Engineer: The target is Regulator of ribonuclease activity B domain-containing protein.

Target sequence: MEFPTDDNGQILAEMHQEGVDLNKSHTLDFFILFEKQADAEKFAKVISEDDLAPATKHQKCPDTGVFEVLVSIEMVPDHQLITDMENYLESIANPLNGYGDGWGILAE

Starting minibinder: NNNERVRSFRSEEGERATYVAKVDGDTTTVRLEHKGIEKSRTINLPFKEVGKFEFARRTKYAAEKLLKEIKALQ

Structure prediction before any mutation:
Amino acid sequence: MEFPTDDNGQILAEMHQEGVDLNKSHTLDFFILFEKQADAEKFAKVISEDDLAPATKHQKCPDTGVFEVLVSIEMVPDHQLITDMENYLESIANPLNGYGDGWGILAE
Amino acid sequence: NNNERVRSFRSEEGERATYVAKVDGDTTTVRLEHKGIEKSRTINLPFKEVGKFEFARRTKYAAEKLLKEIKALQ
């Protein structure tokens, strides 16, 4: 399987090498960080109303005080879909002073 | 390998990095490769008991330490 040469392509290549079946649907977790609770709550509300019906959870990190929002989406981990999702989530988060902190497949 | 988890994250220096976390009962082994050097660390982290937030946070911290150790060798 050939992968794009950008960061997400490298991540997908790593997953493939580790035995992740990229042709199956997985729960992908996208991590978005906020400094203020109110901003994280606004972000989570906007995302919860999305037609894709993603699952959202947020929690204050006890170590740093940063608010972490986890956006969980069931999808086949396609490079373009993942990249589009990151861009979409950041387009909503950035005006709320949030920023992306990567993505992964954490539940199998 | 169904018990392996892969995640990207942003390092302290702002670069994208990736780690693999392999769960084995009450322990999790975090592995990271950077510029041809691979390191791993096993931590007491039972995924079923801690949930995704604590799991992600603690595996990322382990990965950041591994990355710093590798950079110190280079």

Analyst: All structures and outcomes here are computed predictions, untested by experiment.

Engineer: Can the binder substitutions R10->G and R31->K be regarded as beneficial?

Analyst: No, they are predicted to be detrimental. Originally, binder R10 hydrogen-bonds through its backbone to target D101, and binder R31 forms a salt bridge with target E18. The mutant cannot be placed reliably, so its contacts offer no explanation.

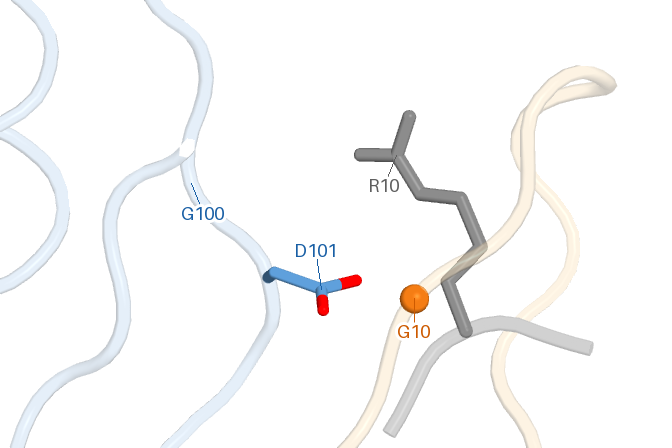
R10->G, with the old side chain gray, the new residue orange, and target G100 and D101 blue. Each close-up shows one of several predicted models, with close polar atoms joined by dashes; the text follows the consensus of the predictions, so the two can differ.

Engineer: True or false: R16->L with F53->H would outperform the running best, still the starting design.

Analyst: False, they are predicted to tie. Binder position 16 trades a salt bridge with target E86 for packing against target I11. Histidine loses target Q59 but hydrogen-bonds to E68, so the exchanges may balance.

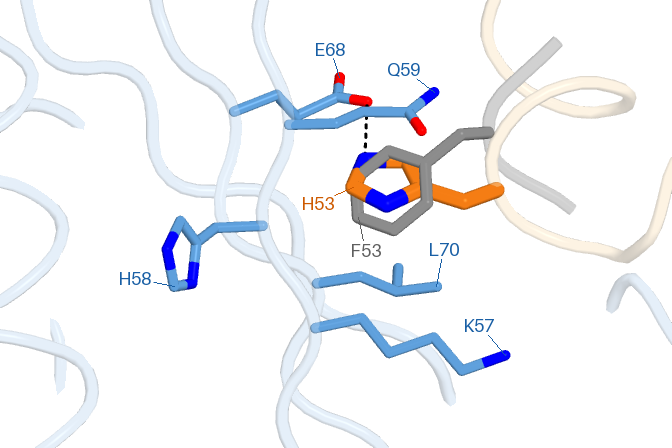
F53->H beside target H58, Q59, E68 and L70.

Engineer: Does E4->I weaken or strengthen binding?

Analyst: It greatly strengthens predicted binding and becomes the running best. Glutamate in the binder's first strand sits near target E18, a like charge. Isoleucine probably relieves that repulsion, and its backbone pairs with target A107. Binder R5, R7 and K22 also gain salt bridges to target D29, E68 and E18, respectively.

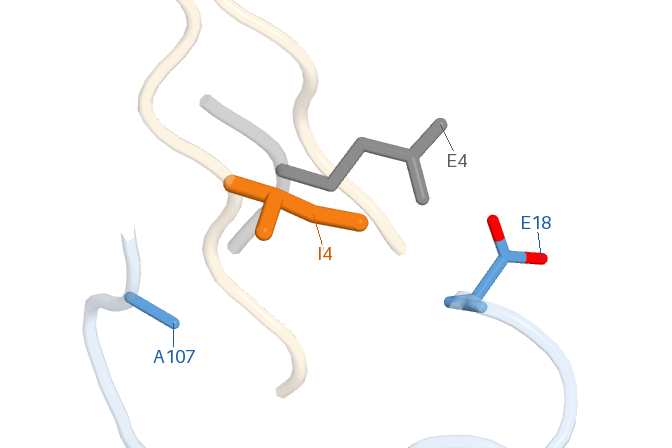
E4->I beside target E18 and A107.

Engineer: Would N2->R with R7->W help or hurt?

Analyst: Hurt, by a large predicted margin. Binder position 2 stays peripheral. Tryptophan forfeits arginine's salt bridges to target E68 and D101, while binder V6 and S8 lose backbone pairing with target I105 and W103. The bulky ring may displace the strand.

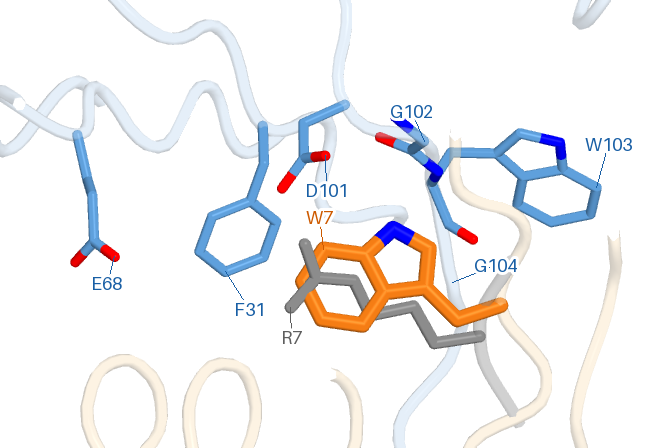
R7->W beside target F31, E68, D101 and W103.

Engineer: What is the expected outcome of N2->R with N3->S?

Analyst: Probably unchanged binding. Both binder loop positions only graze the target's end, before and after. Tolerance of N2->R here points to R7->W as the previous mutant's problem.

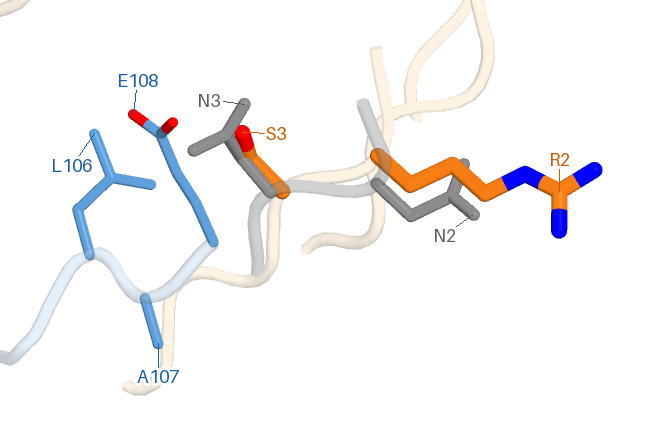
N2->R and N3->S beside target L106, A107 and E108.

Engineer: Can K52->S with R57->Y be regarded as beneficial?

Analyst: No, the pair is predicted to be inconsequential. In the binder's helix, serine gives up target D29, L70 and S72. Tyrosine replaces a salt bridge to target D63 with hydrogen bonds to the backbone of target Q59 and C61, perhaps compensating.

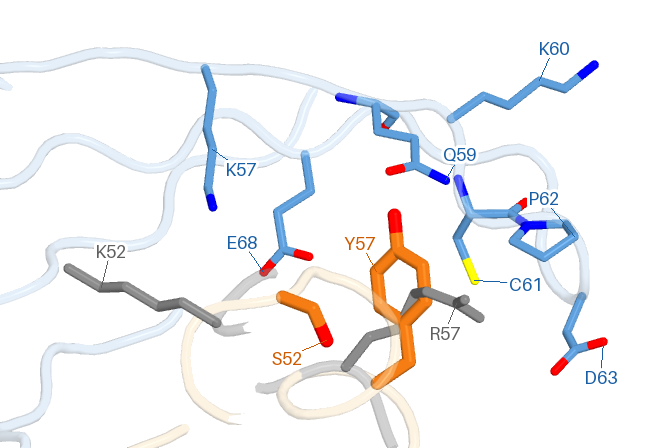
K52->S and R57->Y with target Q59, C61, P62 and D63.

Engineer: True or false: N3->F with F53->K would outperform the running best.

Analyst: False, the prediction is a tie. Lysine retains only target H58 from the broad patch under binder F53. The new loop phenylalanine rests against target L106 and E108, possibly offsetting that loss.

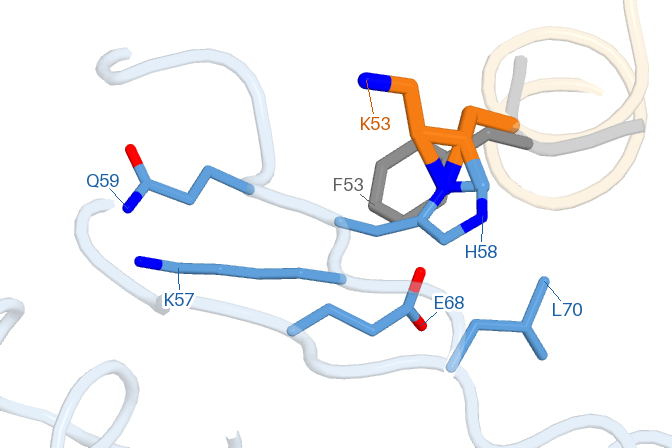
F53->K beside target H58, E68 and L70.

Engineer: Does I4->L with R7->L weaken or strengthen binding?

Analyst: It weakens predicted binding. Binder L4 contacts target E18 but loses backbone pairing with target A107. Binder L7 lies against target G104 and L106 and cannot replace arginine's salt bridges. Either loss could be responsible.

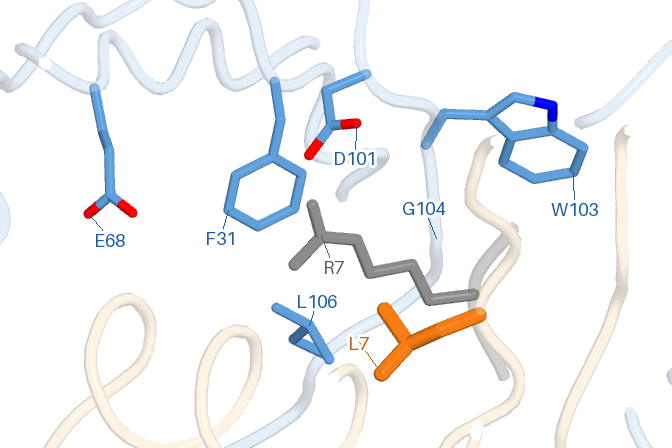
R7->L beside target E68, D101, G104 and L106.

Engineer: Would F9->A help or hurt?

Analyst: It is predicted to hurt badly. Binder F9 only brushes target D101 and G102, and alanine makes no lasting contact, so direct contacts explain little. Binder V6, R7 and S8 all lose interactions, suggesting that the ring supports the first strand's position.

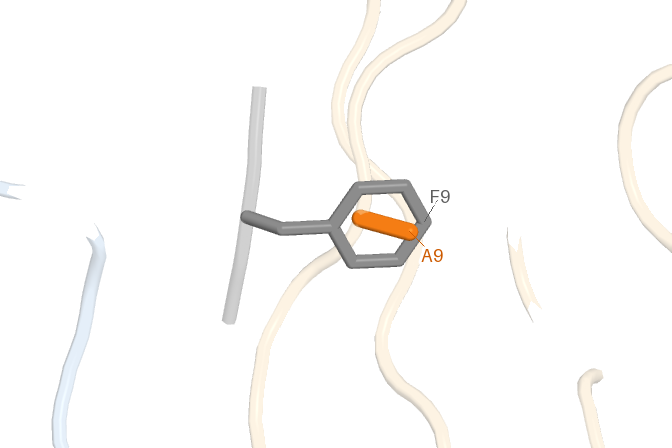
F9->A, with the old binder laid onto the new pose.

Engineer: What is the expected outcome of F9->N with F53->S?

Analyst: Probably much diminished binding. Asparagine only skims target D101, serine abandons most of the patch around target L70, and binder V6 again loses its backbone pairing. This resembles F9->A, although serine may contribute.

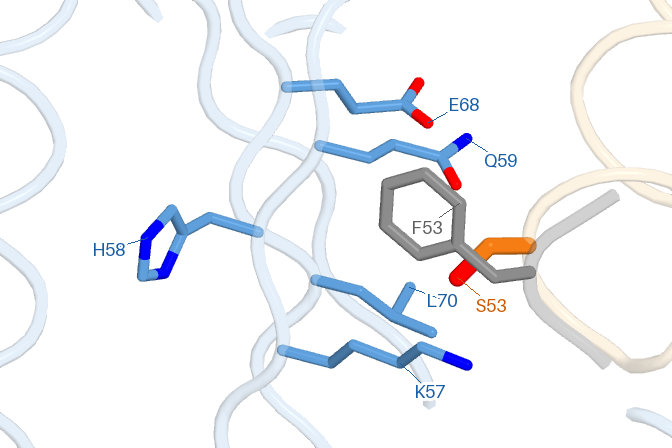
F53->S beside target K57, H58 and L70.

Engineer: Can N3->P with F53->M be regarded as beneficial?

Analyst: Yes, the pair is predicted to be beneficial and joins the running best. Proline turns a glancing loop contact into packing against target E108. Methionine keeps target K57, H58 and L70. A stiffer loop or a more adaptable hydrophobic side chain could help, but neither is isolated.

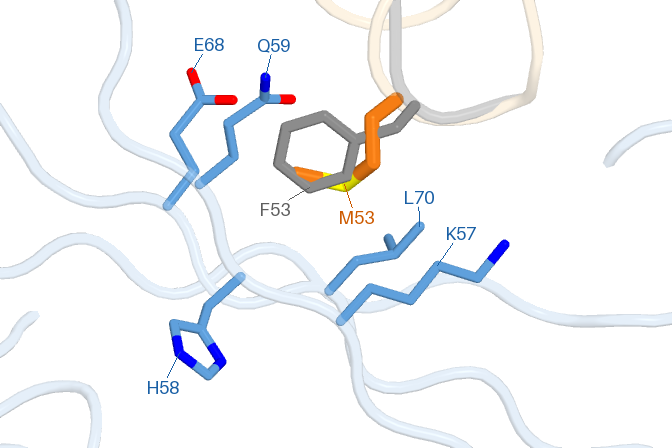
F53->M beside target K57, H58 and L70.

Engineer: True or false: V20->I with K52->Q would outperform the running best.

Analyst: False, a tie is predicted. On the binder's second strand, isoleucine keeps target E18 but loses E14. Glutamine drops the salt bridge to target D29. New bridges from binder R10 and R57 to target E90 and D63 may compensate.

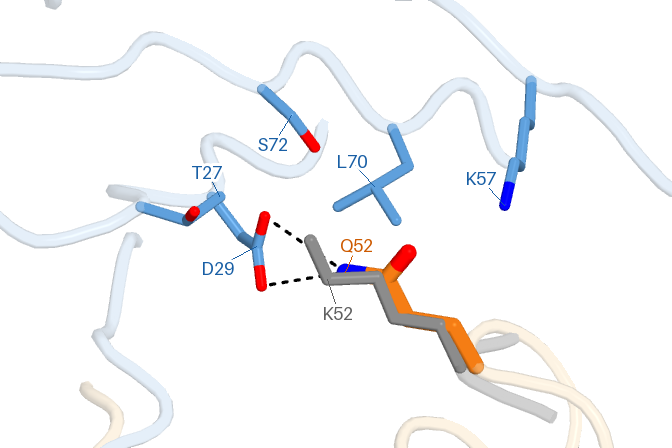
K52->Q beside target D29, L70 and S72.

Engineer: Does A56->L weaken or strengthen binding?

Analyst: It sharply weakens modelled binding. Binder A56 sits against target F31. Leucine also reaches target L70, but binder K52 and R57 lose their packing against target L70 and C61. The extra bulk probably wedges the helix away.

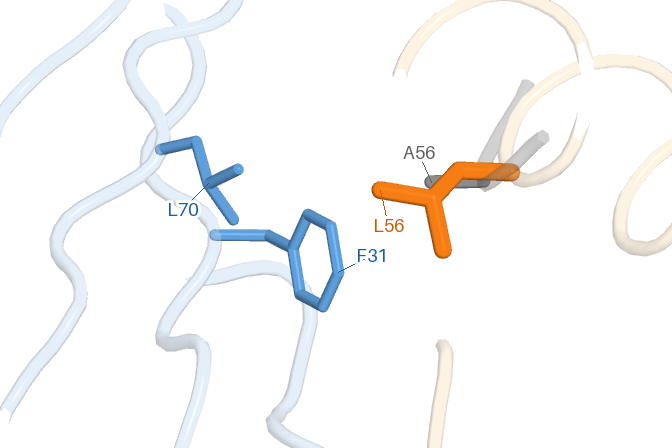
A56->L beside target F31 and L70.

Engineer: Would R5->L with Y61->K help or hurt?

Analyst: Help, according to the prediction, and both carry forward. Leucine keeps target L106 while giving up a salt bridge to target D29. On the binder's helix, lysine pairs with target D63, where tyrosine has no consistent contact. Both suit their neighbors chemically, but their contributions cannot be separated.

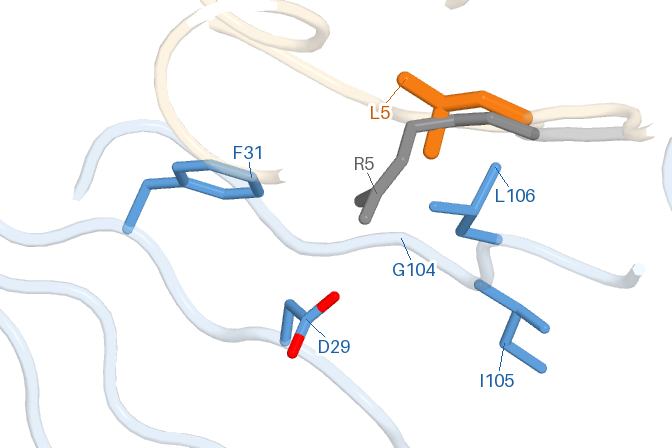
R5->L beside target D29 and L106.

Engineer: What is the expected outcome of R16->Y?

Analyst: Probably unchanged binding. Tyrosine on the binder's second strand keeps target D7 and adds G102, while the salt bridge to target E86 disappears. That bridge appears replaceable.

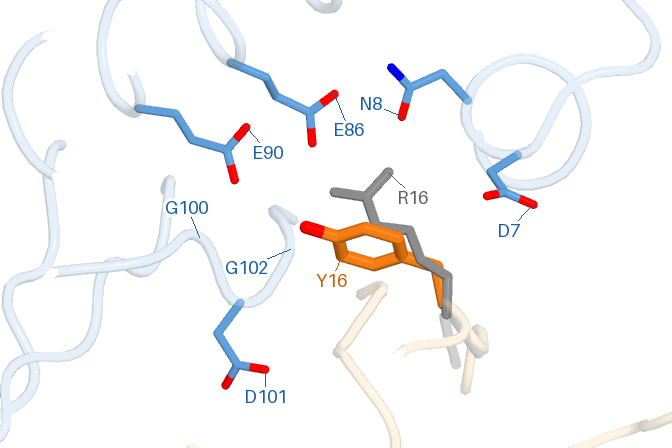
R16->Y beside target D7, E86 and G102.

Engineer: Can I4->K with T18->I be regarded as beneficial?

Analyst: No, the predicted effect is inconsequential. Lysine preserves backbone pairing with target A107 and adds a salt bridge to target E18. Binder position 18 extends its packing from target I11 to Q10 and E14. Added contacts need not mean improvement.

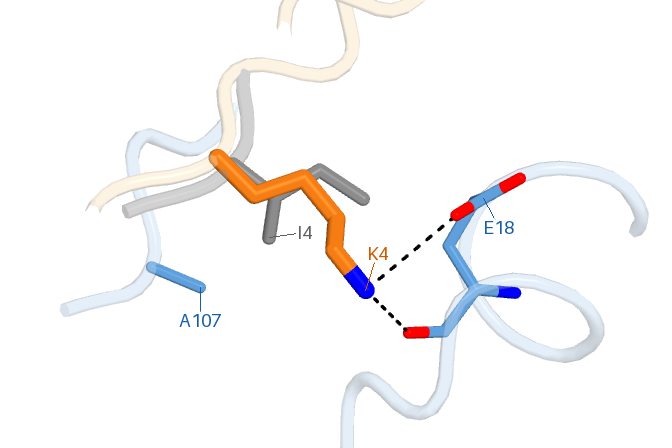
I4->K beside target E18 and A107.

Engineer: True or false: N2->S with V6->I would outperform the running best.

Analyst: False, they are expected to tie. Binder position 2 still only grazes target A107. Isoleucine keeps target M15 and exchanges E14 for I11 and E18. Its backbone stays paired with target I105, which may matter more.

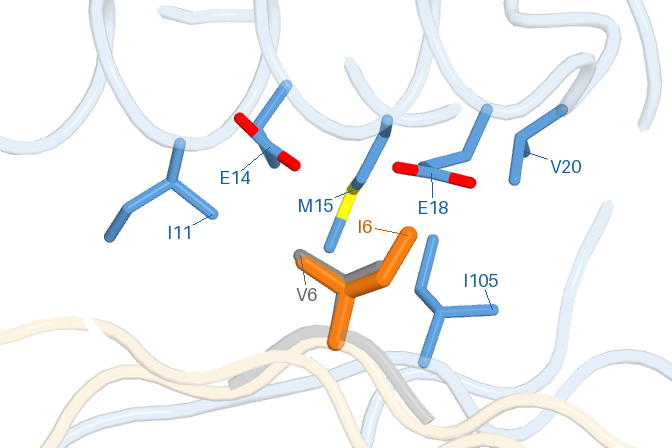
V6->I beside target I11, M15, E18 and I105.

Engineer: Does V6->T with R10->T weaken or strengthen binding?

Analyst: Neither; predicted binding is steady. Binder T6, shaped like valine, keeps target E14, M15 and I105. Binder T10 loses the salt bridge to target E90 but retains its backbone bond to target D101, suggesting that the charge is dispensable.

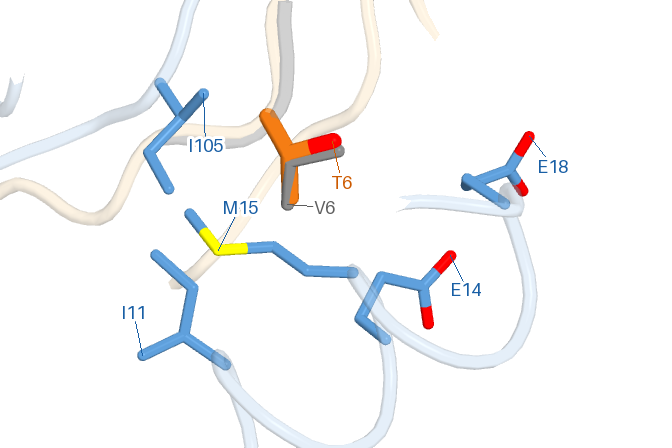
V6->T beside target E14, M15 and I105.

Engineer: Would K22->R help or hurt?

Analyst: Neither, really, in the prediction. Either positive side chain links the binder's second strand to target E18. Arginine adds a hydrogen bond to that residue's backbone without evident benefit.

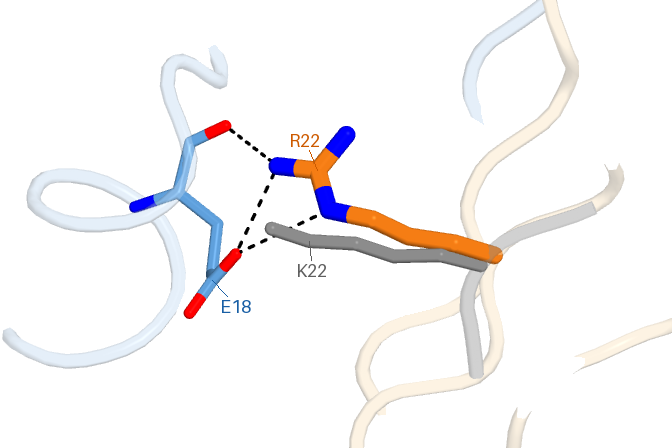
K22->R beside target E18.

Engineer: Which design ranks best overall?

Analyst: The one carrying N3->P, E4->I, R5->L, F53->M and Y61->K. Its predicted binding is far better than the start's, with a confidently modelled interface.

Final sequence: NNPILVRSFRSEEGERATYVAKVDGDTTTVRLEHKGIEKSRTINLPFKEVGKMEFARRTKKAAEKLLKEIKALQ

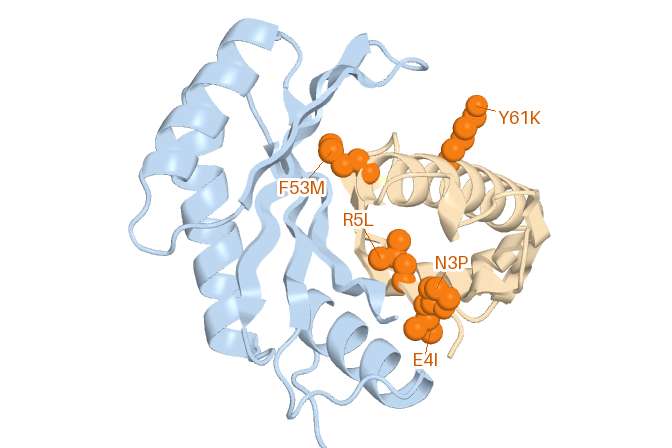
The final complex, target pale blue and binder pale orange, with side chains that differ from the start as orange spheres.

Engineer: What does this target want from a binder?

Analyst: The predictions favor a strand whose positions 4, 6 and 8 pair through the backbone with target A107, I105 and W103. Binder position 4 accepts isoleucine or lysine, and position 6 valine, isoleucine or threonine. Arginine is favored at 7, facing target D101, and phenylalanine at 9, probably as support. Binder P3 and L5 cover target E108 and L106, though each arrives with a partner substitution.

On the binder's helix, the predictions favor small A56 against target F31. The best design also places binder M53 against target L70, and positive side chains near target D29, D63 and D101, although several salt bridges seem individually replaceable. The predictions argue against a negative charge at binder position 4, replacing R7 with a hydrophobic residue, removing the F9 ring, enlarging A56 to leucine, or combining R10->G with R31->K.